Side-chain swaps in a minibinder against the toxin RelE

The target was the addiction module toxin RelE from Candidatus Saccharibacteria: MNYSRVPEFEKDVKALKKRVRSLEGDLERAKHLIEALYGHPDAGQAEFKKLFLAGKKATVLTKTGAVEVVKMRLDTDTDSYRGKLRLVFAVAVDKAEVSFIELYSKNDKPREDQRRLRRYDA

The starting binder was a 67-residue helical protein: SKELEALVEFVLEEAEERGDENLAQKAVDSFVKSAQKNGKDPEEIQRRKKELTKAIKEEKKERAAKQ

The predicted pose of the binder on its target:
Amino acid sequence: MNYSRVPEFEKDVKALKKRVRSLEGDLERAKHLIEALYGHPDAGQAEFKKLFLAGKKATVLTKTGAVEVVKMRLDTDTDSYRGKLRLVFAVAVDKAEVSFIELYSKNDKPREDQRRLRRYDA
Amino acid sequence: SKELEALVEFVLEEAEERGDENLAQKAVDSFVKSAQKNGKDPEEIQRRKKELTKAIKEEKKERAAKQ
Repeated sequence: MNYSRVPEFEKDVKALKKRVRSLEGDLERAKHLIEALYGHPDAGQAEFKKLFLAGKKATVLTKTGAVEVVKMRLDTDTDSYRGKLRLVFAVAVDKAEVSFIELYSKNDKPREDQRRLRRYDA
Repeated sequence: SKELEALVEFVLEEAEERGDENLAQKAVDSFVKSAQKNGKDPEEIQRRKKELTKAIKEEKKERAAKQ
């Protein structure tokens, strides 16, 4: 799949890198998981995606046409941020595209910025 | 592969969080059952099942070595 970062996400990473030393490695592991769940759309793979979306790991924020916007817990090797990081991405499986939209810590704010999601409302 | 490693790590972590030691096996069994129901190639199903089973075993071994 083709991965991209929106400009706002790049700013999020820059701001959090100072506090989360493992961040780029944490994001790389998340990208591998996203690839495993969305990159091979055979019938059996859907069972793992169901498990991913059914628990505390991730939730669908919005689904419009062929695009699904997902918020997931981002695992981290930086102990002080365990359980605190959230990663928001948009996936268009038919186009093999993933956009990273937002990265935040629950220490800074309770939820995602709804203004970033408005591009997926139409 | 890195994707397979990430998937297996996720499934084992979810198993711990839910307290379901059989979750990984249940997920593999559900994968096989779904693929068979959708008429997928039996050889490909078996290859993928073996990949998943081997990766689960290796990840469990690595976790045991770390205590």

The site was a mostly helical face of the target. Binder helix 1 ran from target His32, Leu33 and Ala36 to target Phe48, Leu51 and Phe52, while helix 2 lay along target Ala43, Gly44, Glu47 and Phe48. All structures and outcomes here were computer predictions, not measurements. Every swap was in the binder, and each design was built on, and compared with, the best design so far.

The first design, L7M/E13H/A27L/F31K, was predicted to destabilize the complex. Met7 reached target Ala36 and Leu37 as well as Phe48, but Lys31 gave up the phenylalanine's packing against target Gly44 and Phe48. Binder Ser30, Asn38 and Leu52 also lost contact. Weaker cover over that hydrophobic patch probably outweighed the methionine's reach.

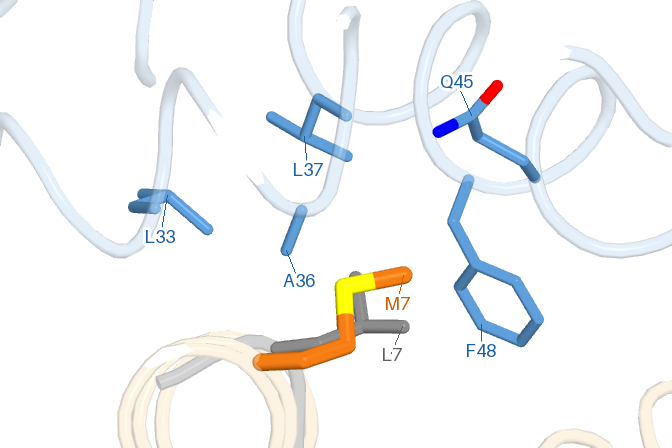
L7M near target Ala36, Leu37 and Phe48, with the old side chain gray, the new one orange and target residues blue. Throughout, dashed lines are the polar contacts of just the one model drawn; only those that persist from model to model count as bonds in the text.

With A27F/F31I, predicted stability fell. Phe27 spread across target Glu47, Phe48 and Leu51, and Ile31 kept the old partners of position 31. However, binder Leu23, Ser30 and Asn38 all came away from the target, suggesting that helix 2 sat differently with this pair.

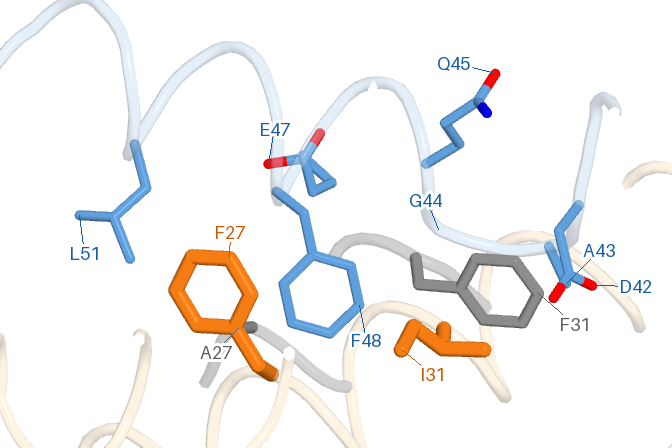
A27F and F31I beside target Gly44, Glu47, Phe48 and Leu51.

K2V/L7Q/K40S was predicted to destabilize the complex severely. No reliable binding arrangement emerged, so there were no new contacts to inspect. Binder Leu7 had rested on target Phe48, and a polar amide in that greasy spot was a plausible cause.

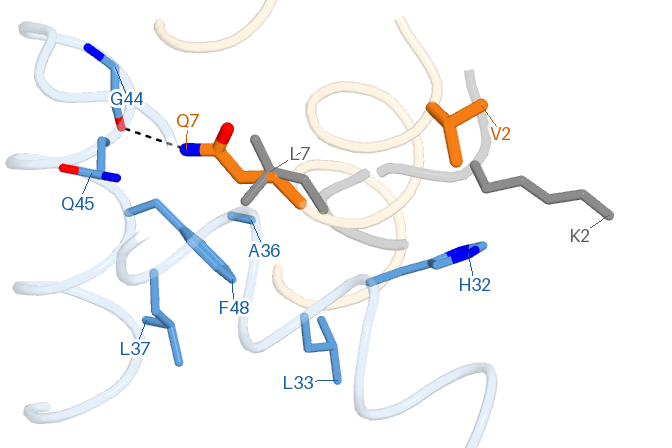
K2V and L7Q with target His32, Ala36 and Phe48.

K2N/E3P was predicted to stabilize the complex and became the best design so far. Asn2 only grazed target His32, and Pro3 replaced the glutamate's hydrogen bond to His32 with packing while staying against target Glu35 and Ala36. Binder Ser1 now hydrogen-bonded to His32, and binder Leu7 reached Ala36. Proline suits the first turn of a helix and may have positioned this end, while also removing a negative charge near Glu35.

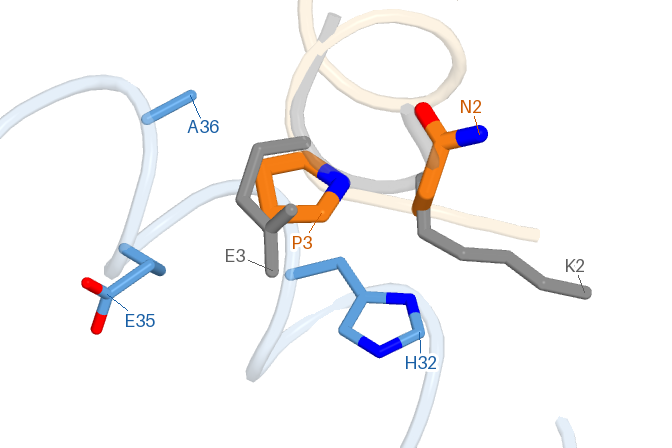
K2N and E3P beside target His32, Glu35 and Ala36.

A large predicted destabilization followed P3L/L7A/E13T/S34L. The binder could not be placed with confidence. The swaps removed the proline, shortened the side chain lying on target Ala36 and Phe48, and took away binder Ser34's hydrogen bond to the backbone of target Ala43. Any of these could have contributed.

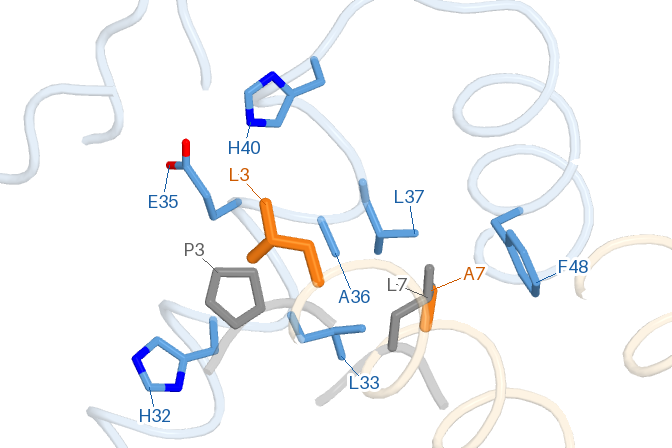
P3L and L7A with target His32, Glu35, Ala36 and Phe48.

E17G/F31K made the complex less stable in the prediction. Lys31 lay against target Gln45 and Phe48 but left Gly44, and binder Leu7 and Leu52 lost their contacts with target Ala36 and Phe48, respectively. Lysine again looked a poor substitute for the ring. Binder Glu17 had only brushed target Lys56, but glycine could also have loosened helix 1.

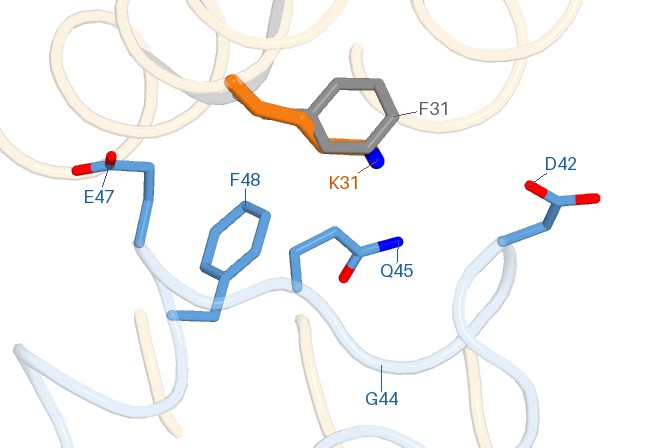
F31K among target Gly44, Gln45 and Phe48.

For P3A/E13Y, the prediction was a sharp drop in stability. Ala3 touched only target Ala36, the hydrogen bonds from binder Ser1 to target His32 vanished, and Tyr13 found no lasting partner. Escaping the like charge of target Asp75 evidently did not make up for the disturbed N-terminus.

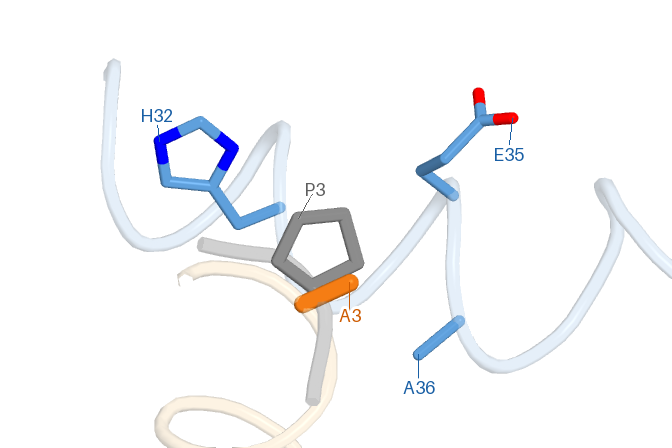
P3A beside target His32, Glu35 and Ala36.

P3N/K40M/L52E was predicted to destabilize the complex greatly. Asn3 hydrogen-bonded to target His32 but left Ala36, and binder Ser1 lost its hold on His32. Glu52 dropped the leucine's contact with target Phe48, as did the unchanged binder Ala27. Both ends of the interface suffered, so the proline's share was uncertain.

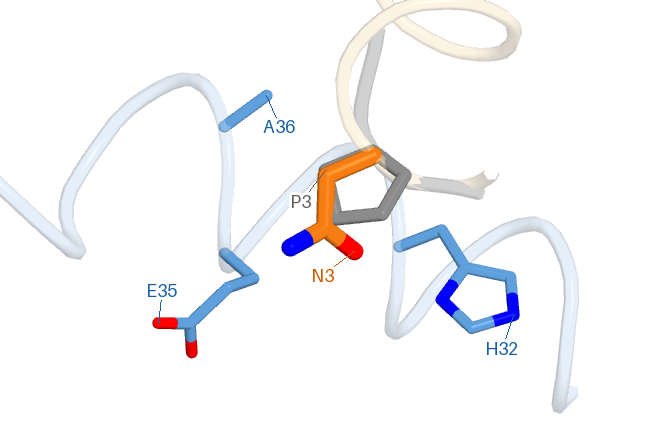
P3N beside target His32, Glu35 and Ala36.

N2E/E9Q/E13D/F31L left predicted stability about unchanged and was not kept. Leu31 covered target Gly44 and Phe48 and added Ala43, so an aromatic ring seemed not to be essential there. Glu2 leaned on target His32 and binder Ser30 hydrogen-bonded to target Glu47, but binder Ser1 and Pro3 lost His32. Gains and losses may have cancelled.

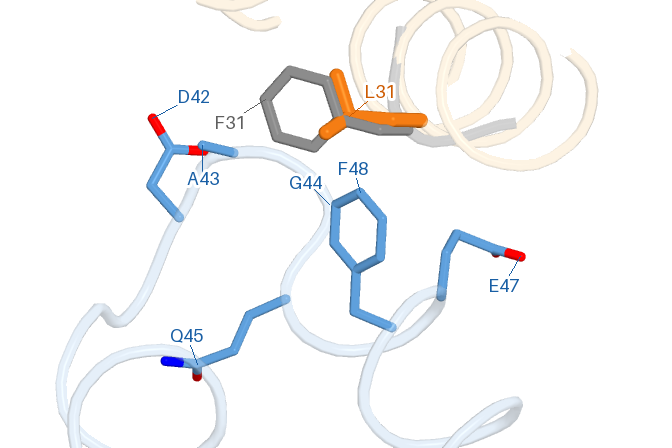
F31L against target Ala43, Gly44 and Phe48.

L12F/A27M/K61A was predicted to stabilize the complex, and all three swaps were carried forward. Where alanine had touched only target Phe48, Met27 also reached Glu47 and Leu51. Binder positions 12 and 61 made no lasting target contact before or after, which made methionine the likeliest contributor, though it was never tested alone. Phe27 had reached the same residues, but the flexible methionine did so without displacing neighboring contacts.

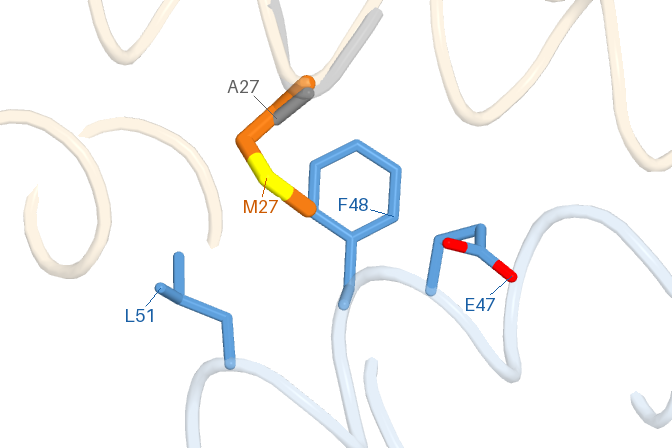
A27M against target Glu47, Phe48 and Leu51.

Predicted stability plunged with S1W/A6V/M27W/F31H. Trp1 lay against target His32 and Glu35 in place of the serine's hydrogen bonding, and although Val6 kept the alanine's partners, binder Pro3 lost target His32, Glu35 and Ala36. Trp27 retained only target Phe48, and His31 merely skimmed target Gly44. The added bulk probably prevented close seating.

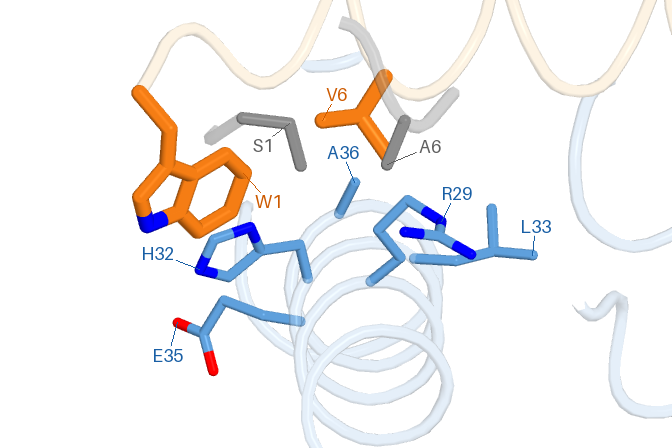
S1W and A6V near target His32, Leu33 and Glu35.

E5K/I56V was predicted neither to stabilize nor to destabilize the complex appreciably, and was set aside. Neither position held a target contact before or after, consistent with even a charge reversal mattering little.

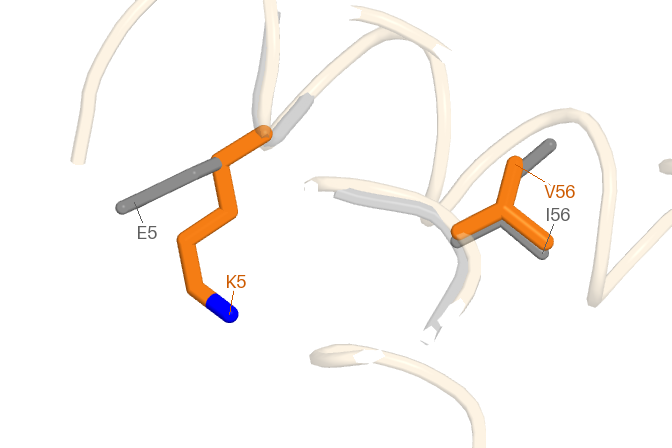
E5K and I56V, with no target residue close enough to draw.

A6L/S34H was predicted to be strongly destabilizing. Leu6 kept target His32 but lost Leu33, while binder Ser1 lost its backbone hydrogen bond to His32 and binder Pro3 left target His32 and Glu35. His34 stayed on target Glu47 but lost the bond to the backbone of target Ala43. Both positions appeared to have little room for a larger side chain.

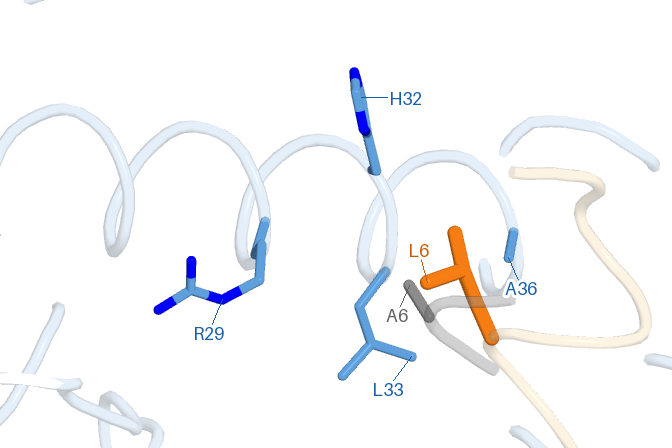
A6L beside target His32 and Leu33.

With E13D/S30R/S34A/N38G, the complex was predicted to become more stable, making this the best design so far. Arg30 kept the serine's packing on target Glu47 and added a salt bridge to it. Ala34 traded the backbone hydrogen bond for packing against target Ala43, which Gly38 only grazed, and binder Lys40 paired with target Asp42. Asp13 lost the salt bridge that the glutamate had by then formed with target Lys57, and remained near target Asp75. The new charge pairs and the snug alanine therefore seemed the likelier sources of the gain.

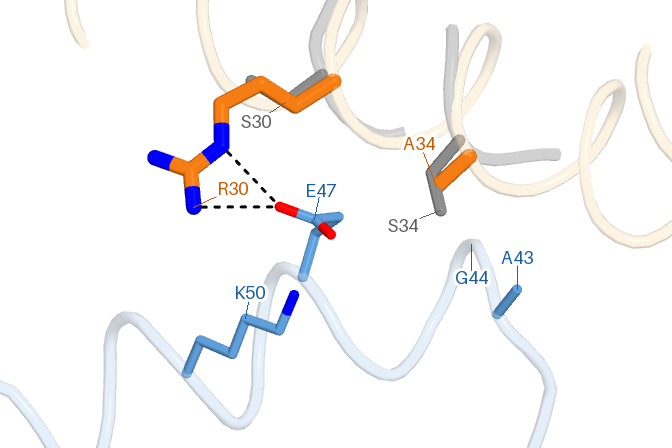
S30R and S34A beside target Ala43 and Glu47.

L7A/F10W/E14Q/F31Y brought a steep predicted loss of stability. Ala7 no longer reached target Ala36, and Trp10 kept target Leu33, Leu51 and Phe52 but lost Lys57. Gln14 left target Leu51, and Tyr31 left target Phe48. Packing thinned across the hydrophobic center, so no single swap could be blamed.

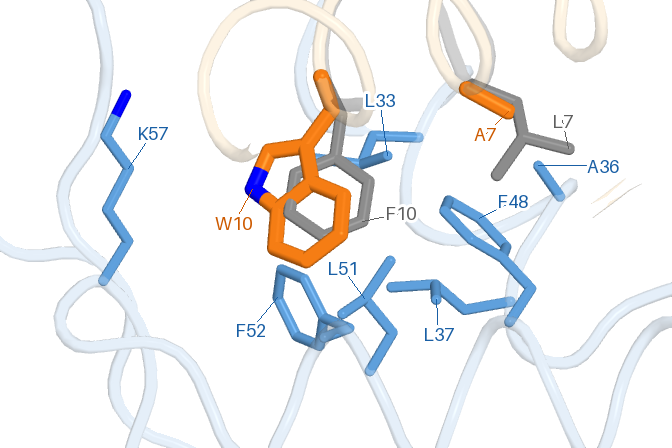
L7A and F10W among target Leu33, Ala36, Phe48, Leu51 and Phe52.

E5R/G38A/R48S made essentially no difference to predicted stability and was not adopted. Arg5 had no target partner, Ala38 brushed target Ala43 as glycine had, and Ser48 gave up only a faint touch on target Gln45.

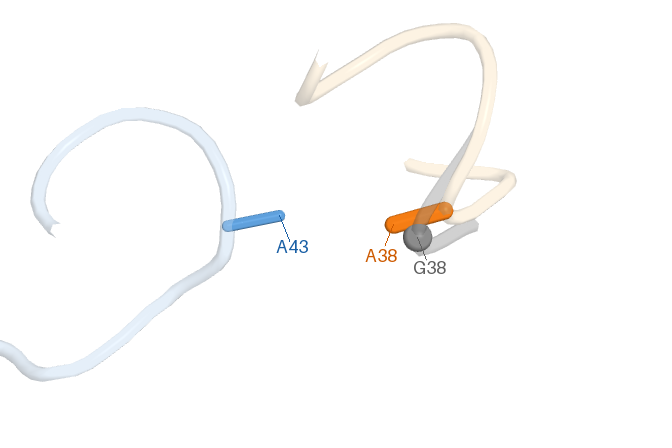
G38A beside target Ala43.

The best design overall carried K2N/E3P/L12F/E13D/A27M/S30R/S34A/N38G/K61A, and was predicted to form a far more stable complex than the start, with a confidently modelled interface: SNPLEALVEFVFDEAEERGDENLAQKMVDRFVKAAQKGGKDPEEIQRRKKELTKAIKEEKAERAAKQ

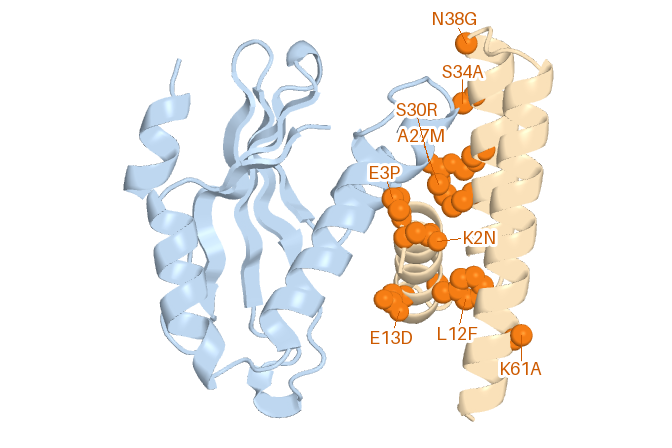
The whole final complex, with the target pale blue, the binder pale orange and side chains that differ from the start as orange spheres.

The predictions favored close hydrophobic cover over target Phe48 and Leu51, supplied by binder Leu7, Phe10, Val11, Leu23, Met27, Phe31 and Leu52. Methionine suited position 27, and phenylalanine suited position 31, where leucine appeared tolerable. Around target His32, they favored a compact binder N-terminus, with Ser1 for hydrogen bonding, Pro3 starting the helix and a small Ala6. At the edges, they favored a small binder Ala34 against target Ala43 and complementary charges: binder Arg30 with target Glu47, binder Lys40 with target Asp42, and binder Glu17 with target Lys56.

The predictions disfavored designs that replaced binder Pro3, enlarged Ala6, made Leu7 small or polar, or put lysine, histidine or tyrosine at position 31. Designs with bulky rings at binder positions 1, 27 or 34 also fared poorly. Because every design combined swaps, these preferences were inferences, firmest where the same pattern recurred.